The target is a peptidoglycan-binding protein from Streptomyces, possibly a single domain of it.

Target sequence: MALVLAAGAPILLDVGTAQAATPTCNTSVSYTTVHGSSTTIPAANRNVSCLLARGNSGNGVKALQLSLNECYGEDLARDGIFGAGTQAALRRAQSQEGQAADGVYGPRTRDALHWRVAGFACDRVNGPG

Starting minibinder: GPDYYIPPNARARRKMIRRIRRALFGINDGDGDADDDPALDEETRNLSPQQRRAALALLRRLLALQ

Predicted structure:
């Protein structure tokens, strides 16, 4: 047991707050961007803290593909299938935004990406930190 | 604040220009790539007057960077 002053993060914080598993995104939801517009981002039901990776499918992948195309110049089929093309496009977008370019979508990538907003704009989201 | 994100990637900027010109003026200078996504085309077919003004402003900004 560490007597860590103030906001110390003992081993329990890493275990308890990390949750055993972050869910896979299986749908998409409307979400308010940092400048007050509306976009669509991946979700597991209403939980926007979720993962997408090679082999996943669904409307969350479609939402990711749309923003990769419209904000990062990619030419993905918006088929909702996270294949090699989506992985490569995500790695490029992650690299542009200073993230680890691991091709895995998660909350850090969610917050780092610019998301397509109607009217040809792109903006970041007010995601959980 | 409606300052538009301008992608640093020139390919992304050119795609935005193509998309905006198609939506505003019916100019089709793409070659049948993701710009021809039917669901996205439907979404941009009936822009409001406010959306059209914003798109035009963004287009002017993008063209100034060429």
């Amino acid at each position: 047991m560490a007597l860590v002053l103030a906001a110390g993060a003992p081993i329990l914080l890493d275990v308890g707050t990390a949750q055993a598993a972050t869910p896979t995104c299986n749908t998409s939801v409307s979400y308010t961007t940092v400048h007050g517009s509306s976009t669509t981002i991946p979700a597991a039901n209403r939980n926007v803290s979720c993962l997408l990776a090679r082999g996943n499918s669904g409307n969350g992948v479609k939402a990711l593909q749309l923003s990769l195309n419209e904000c990062y110049g990619e030419d993905l089929a918006r088929d909702g299938i996270f294949g090699a093309g989506t992985q490569a496009a995500l790695r490029r977008a992650q690299s542009q935004e200073g993230q680890a370019a691991d091709g895995v979508y998660g909350p850090r990538t969610r917050d780092a990406l610019h998301w397509r907003v109607a009217g040809f704009a792109c903006d970041r989201v007010n995601g959980p930190g | 604040g409606p300052d538009y994100y301008i992608p640093p990637n020139a390919r992304a900027r050119r795609k935005m220009i193509r998309r905006i010109r198609r939506a505003l003026f019916g100019i089709n200078d793409g070659d049948g790539d993701a710009d021809d996504d039917p669901a996205l085309d439907e979404e941009t077919r009936n822009l409001s007057p406010q959306q059209r003004r914003a798109a035009l402003a963004l287009l002017r900004r993008l063209l100034a960077l060429q």

All structures and binding changes described here are computed predictions, not experimental observations.

Problem: In the binder's first helix, Ala12 rests against target Tyr72 and Ile20 against target Phe120. What do A12M and I20V do together?

Solution: The variant ranks about the same, so the starting design remains the template. Met12 meets target Cys71 and Gly73, and Val20 still reaches Phe120. The binder shifts, gaining a backbone hydrogen bond to target Cys122 while its Lys15 loses polar contacts. These gains and losses may cancel.

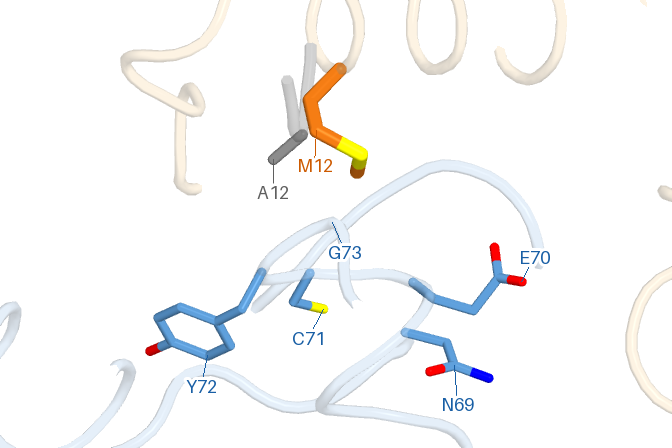
A12M, with the old side chain in gray, the new one in orange, and target residues including Cys71, Tyr72 and Gly73 in blue. Throughout, dashed lines are the polar contacts of just the one model drawn; the text follows the consensus of the predictions, so the two can differ.

Problem: Tyr5, in the binder's opening loop, hydrogen-bonds to target Gln96 and lies against His114 and Cys122. How does Y5H fare?

Solution: Computed binding goes down. The binder moves, and its histidine only grazes target Ala121 and Cys122. The smaller, more polar ring probably cannot cover the surface that tyrosine does.

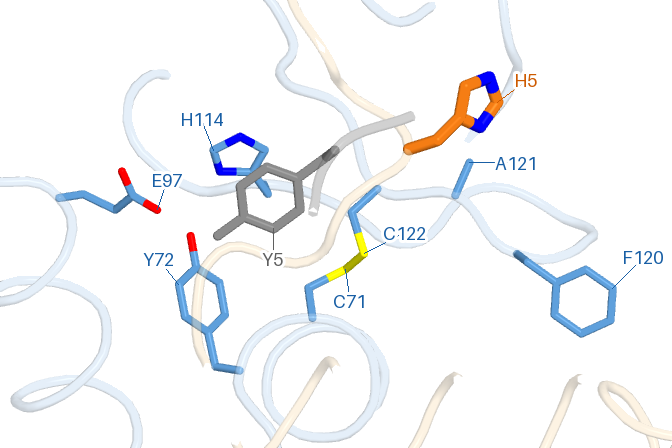
Y5H, with target His114, Ala121 and Cys122.

Problem: Y5S keeps a hydroxyl but removes the ring that touches target His114 and Cys122. What follows?

Solution: The variant ranks worse. Ser5 makes only glancing contact with target Phe120, Ala121 and Cys122. Binder Pro8 and Asn9 pick up contacts with target Tyr72, but these apparently cannot replace the ring.

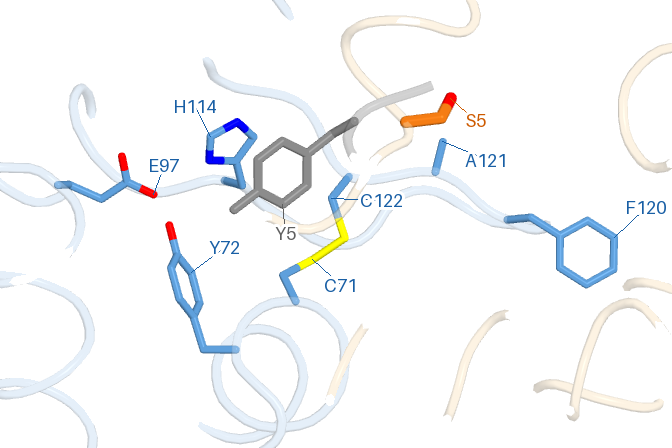
Y5S, with target Tyr72, His114 and Cys122.

Problem: Binder Ala34 sits in a loop with no lasting target contact. What does A34S do?

Solution: Predicted affinity is essentially unchanged, and the template keeps alanine. Serine finds no steady partner either, which likely explains the result.

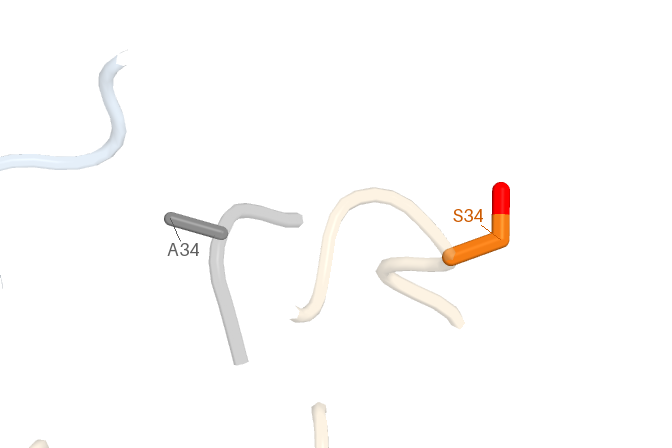
A34S, with the old binder laid onto the new pose and no target residue near enough to draw.

Problem: In the binder's first helix, Ala10 has no steady target partner, while Arg19 forms a salt bridge with target Glu70 and touches Phe120. What comes of A10P with R19Y?

Solution: Computed binding goes up, and this variant becomes the template. Tyr19 lies against target Glu70, while Pro10 stays out of the interface. Binder Asp35 gains a salt bridge to target Arg78, and binder Thr44 moves from target Phe120 to Gly119. Tyrosine may offer a useful flat surface, and proline may stiffen the start of the helix, but neither mutation can be credited alone.

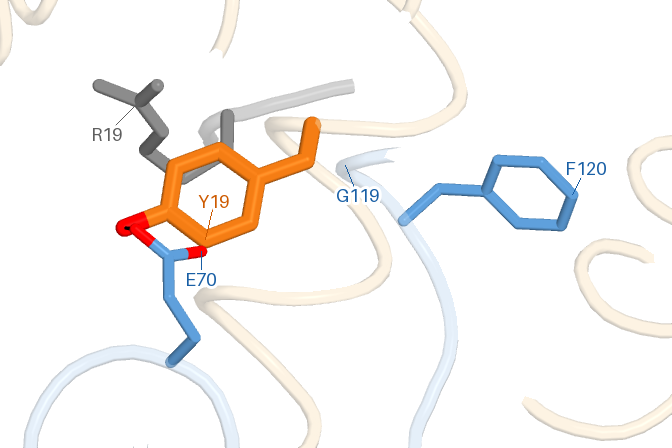
R19Y, with target Glu70, Gly119 and Phe120.

Problem: Ala39, in the binder's second helix, has no regular contact with the target. What is the effect of A39E?

Solution: The ranking hardly moves, and the mutation is not kept. Glu39 only brushes target Arg116, so the opposite charges probably stay too loosely associated to matter.

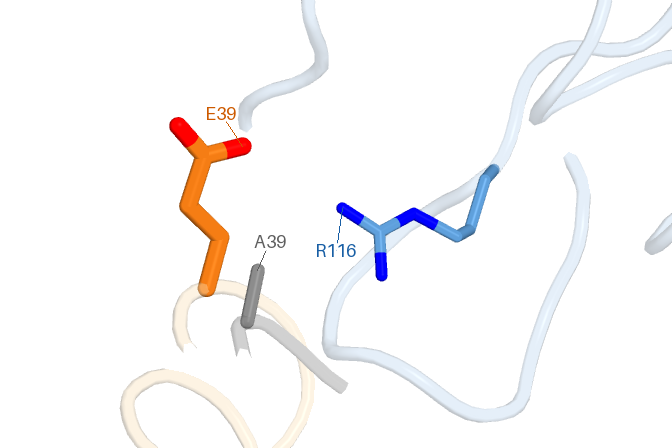
A39E, with target Arg116.

Problem: Y5K puts a long, charged side chain where binder Tyr5 meets target Gln96, His114 and Cys122. How does it compare with the template?

Solution: Predicted affinity is far lower. The binder cannot be placed reliably, so there are no new contacts to interpret. A flexible lysine is plausibly a poor substitute for a broad ring.

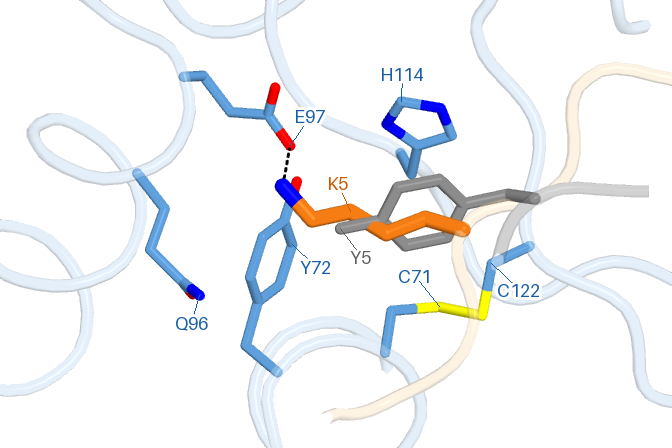
Y5K, with target Gln96, His114 and Cys122.

Problem: Binder Arg11, in the first helix, hydrogen-bonds to the backbone of target Gly73 and pairs with Asp75. Binder Leu40, in the second helix, touches target Gly119. What happens with R11P and L40F?

Solution: The pair ranks worse. Phe40 keeps the Gly119 contact, while Pro11 scarcely reaches Gly73. Losing arginine's polar contacts is a likely cause, and proline may also strain the helix, though the effects of the mutations are not separated.

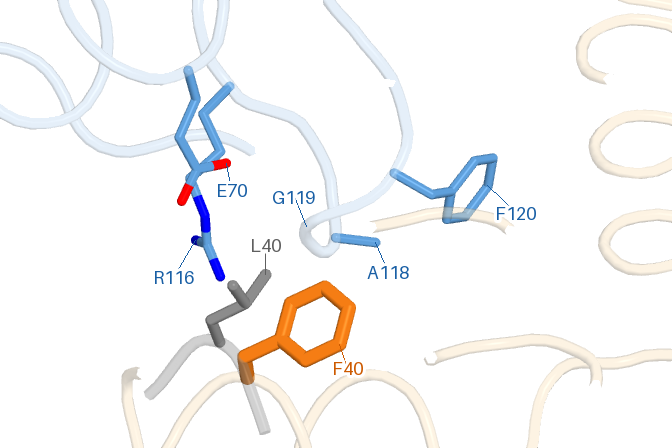
L40F, with target Glu70, Arg116 and Gly119.

Problem: Binder Leu40 still lies against target Gly119. What does L40R do on its own?

Solution: Predicted affinity is higher, and Arg40 joins the template. It keeps the Gly119 contact and reaches target Glu70 to form a salt bridge. Arginine's long stem can pack much as leucine does while its tip pairs with the acid. That seems to outweigh its nearness to the positive target Arg78 and the loss of binder Asp35's salt bridge.

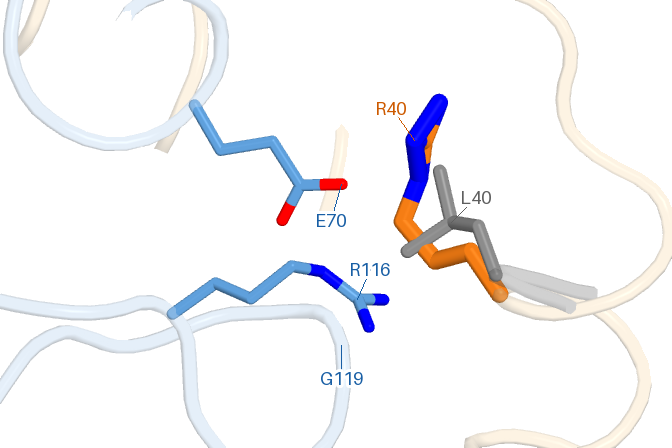
L40R, with target Glu70, Arg116 and Gly119.

Problem: Binder Tyr5 hydrogen-bonds to target Gln96 and leans on His114 and Cys122. Y5W removes the hydroxyl and enlarges the ring. Where does it rank?

Solution: It ranks better and becomes the template. Trp5 gives up the Gln96 bond but holds target His114 and Cys122 and extends to Tyr72. Set beside histidine, serine and lysine, this suggests that broad aromatic coverage matters more here than the hydrogen bond.

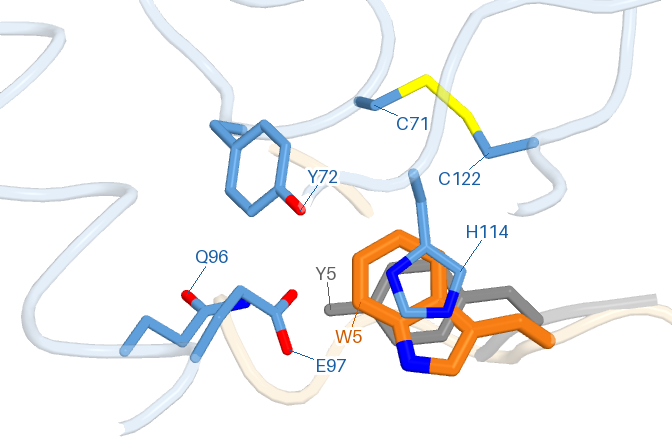
Y5W, with target Tyr72, Gln96, His114 and Cys122.

Problem: Binder Arg11 engages target Gly73 and Asp75. Binder Glu43, in the second helix, forms a salt bridge with target Arg116 and touches Ala118. What do R11Y and E43Y bring?

Solution: Computed binding goes down. Tyr11 merely skims Gly73, as Tyr43 does Arg116, and binder Asp37 trades target Arg78 for Arg116. Neutral rings probably cannot make up for the lost charge pairs, though each mutation's share is unknown.

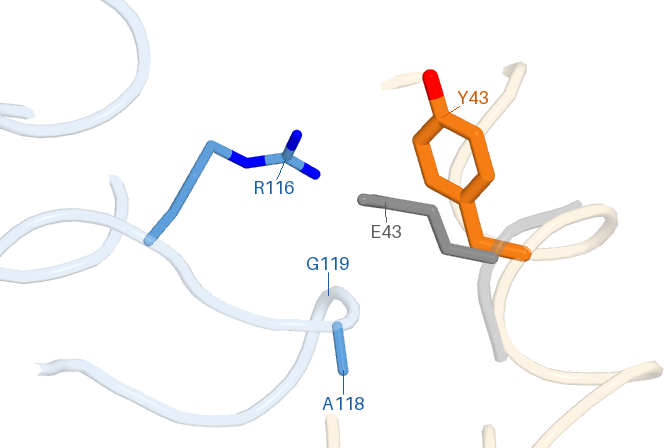
E43Y, with target Arg116, Ala118 and Gly119.

Problem: Lys15, in the binder's first helix, hydrogen-bonds to the target backbone at Asn69 and Glu74, lies along Gly73 and pairs with Asp75. What does K15I do?

Solution: The variant ranks worse. Ile15 has only faint contact with target Asn69 and Gly73, and binder Arg11 also loses its salt bridge to target Asp75. This patch of backbone oxygens and acid appears to need a positive hydrogen-bond donor, which isoleucine's side chain cannot supply.

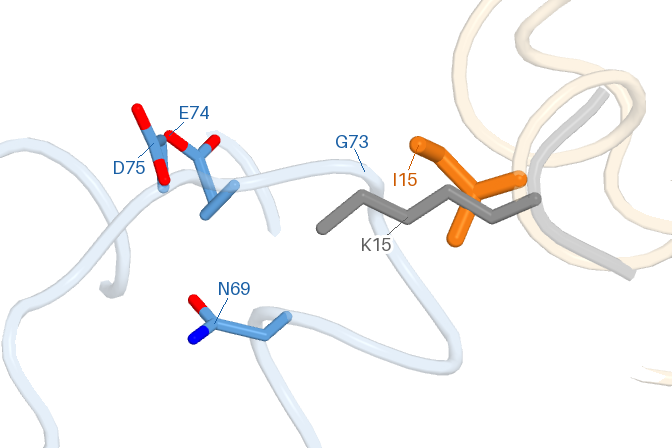
K15I, with target Asn69, Gly73, Glu74 and Asp75.

Problem: E43R reverses the charge of binder Glu43, which contacts target Arg116 and Ala118. What is the result?

Solution: Predicted affinity is lower. Arg43 now places a positive charge beside target Arg116, so repulsion probably replaces attraction. Binder Asp37 picks up a salt bridge to that arginine, apparently without covering the loss.

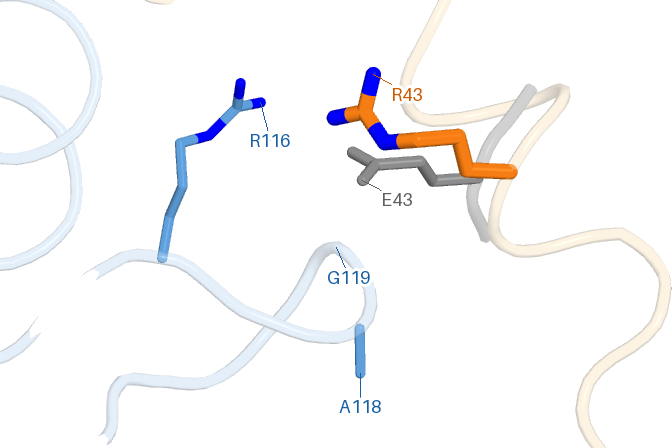
E43R, with target Arg116, Ala118 and Gly119.

Problem: What if binder Glu43, the charge partner of target Arg116, becomes large and neutral through E43W?

Solution: This also ranks worse, although Trp43 spreads over target Arg116, Val117, Ala118 and Gly119. The salt bridge from position 43 is gone, and binder Tyr4 loses its hydrogen bond to target Ser37. The variants at this position suggest that a negative charge is worth more than added surface.

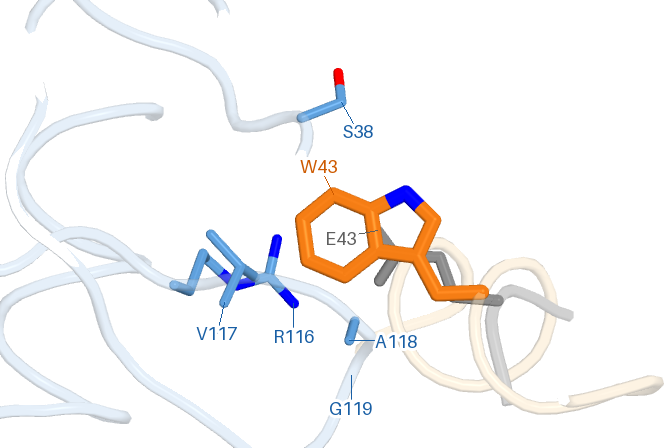
E43W, with target Arg116, Val117, Ala118 and Gly119.

Problem: Binder Ala12 sets its methyl group against target Tyr72. How does A12I fare?

Solution: Computed binding goes down sharply. Ile12 meets target Cys71 and Gly73 instead. Binder Asn9 loses its hydrogen bond to the target's Tyr72 backbone, and binder Arg11 its salt bridge to target Asp75. Size alone is an incomplete explanation, since methionine is tolerated alongside I20V in the starting design. Isoleucine branches close to the backbone and may be less able to bend out of the way.

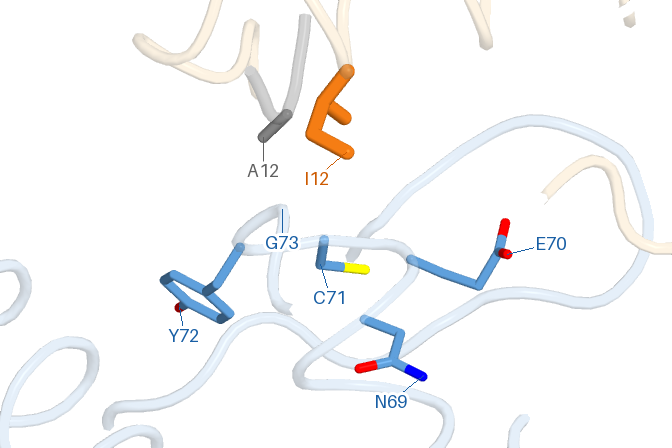
A12I, with target Cys71, Tyr72 and Gly73.

Problem: In the binder's loops, Tyr4 hydrogen-bonds to target Ser37 and touches Phe120 and Ala121, while binder Asp37 pairs with target Arg78 and sits near Glu70. What do Y4F and D37W do?

Solution: The variant ranks worse. Phe4 retains only target Ala121, and Trp37 finds no stable partner. The missing hydroxyl, the missing salt bridge or both could be responsible.

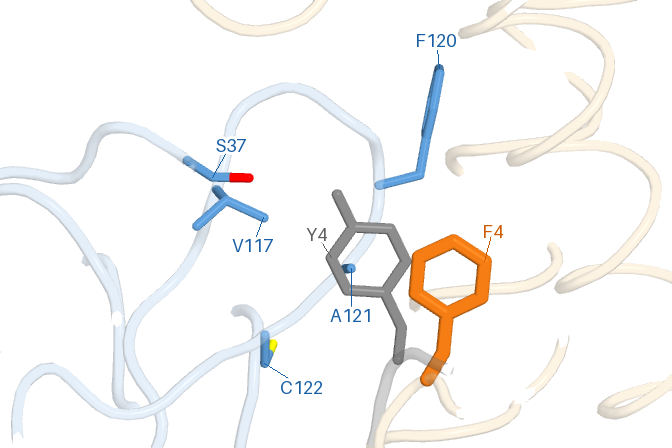
Y4F, with target Ser37, Phe120 and Ala121.

Problem: Binder Trp5 covers target Tyr72, His114 and Cys122. How does the present template respond to W5K?

Solution: Predicted affinity is far lower. Lys5 barely reaches target Phe120, Ala121 and Cys122, and the neighboring binder Tyr4 loses its hold on target Ser37, Phe120 and Ala121. The ring at position 5 thus seems to position the surrounding loop as well as make contacts of its own.

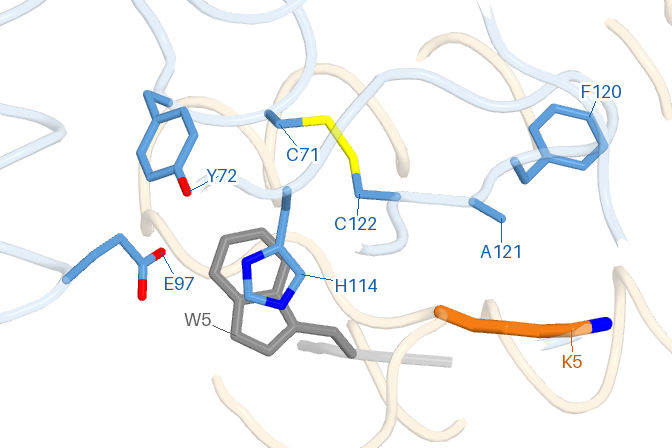
W5K, with target Tyr72, His114, Phe120 and Cys122.

Problem: Binder Tyr4 contacts target Ser37, Phe120 and Ala121. What does the larger ring of Y4W do?

Solution: Computed binding goes down. The binder shifts, with Trp4 settling against target His35 and Asp123. Binder Trp5 gains a backbone hydrogen bond to target Cys122 but loses its packing against Tyr72, His114 and Cys122. The extra bulk probably draws the loop out of its favored arrangement.

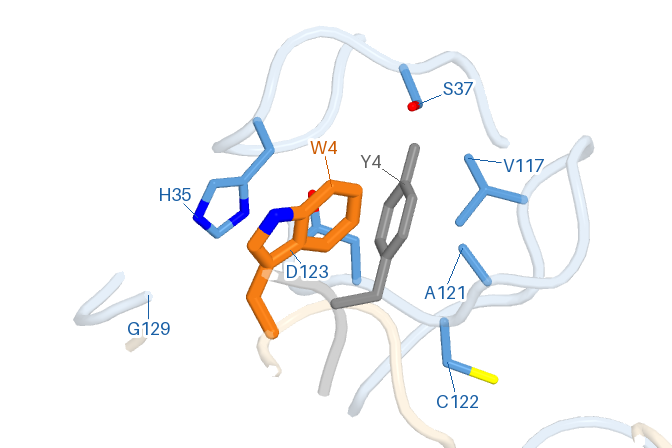
Y4W, with target His35, Ser37 and Asp123.

Problem: Binder Trp5 rests on target Tyr72, His114 and Cys122, and binder Lys15 engages target Asp75 and the nearby backbone. What comes of W5V with K15Q?

Solution: The variant ranks far worse. No dependable binding arrangement emerges, so contacts cannot explain the result. Losing the ring and losing the charge are both plausible causes, given the earlier variants at these positions.

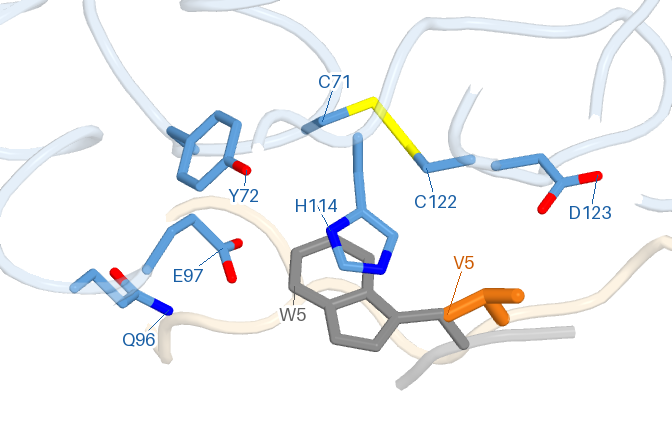
W5V, with target Tyr72, His114 and Cys122.

The best design is the template carrying Y5W, A10P, R19Y and L40R. It ranks far better than the start, and its interface is predicted with confidence.

Final sequence: GPDYWIPPNPRARRKMIRYIRRALFGINDGDGDADDDPARDEETRNLSPQQRRAALALLRRLLALQ

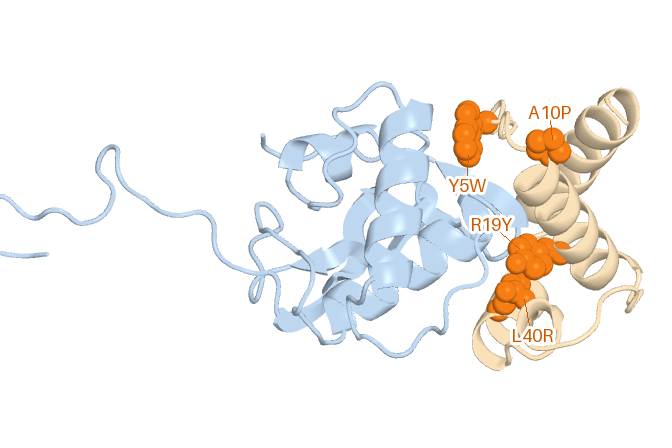
The whole final complex, with the target in pale blue, the binder in pale orange and the side chains that differ from the start as orange spheres.

For this target, the predictions favor an aromatic opening loop on the binder. Position 5 does best with tryptophan, spread across target Tyr72, His114 and Cys122. Position 4 favors tyrosine, which reaches target Ser37 while lying against Phe120 and Ala121. Binder Met16, Ile20, Leu47, Ala55 and Leu58 add a nonpolar surface around target residues 120 to 122, though most of these positions are untested.

The predictions also favor matched charges along the helices: binder Arg11 and Lys15 toward target Asp75 and the adjacent backbone, binder Arg40 toward target Glu70, and binder Glu43 toward target Arg116. Binder Pro10 and Tyr19 are supported only as a pair, and the mutations tried at positions 34 and 39 make little difference.

For predicted affinity, the things to avoid in the binder are small or flexible charged side chains at position 5, tryptophan at position 4, the branched isoleucine at position 12, and the replacement of those matched charges with nonpolar bulk or a reversed charge.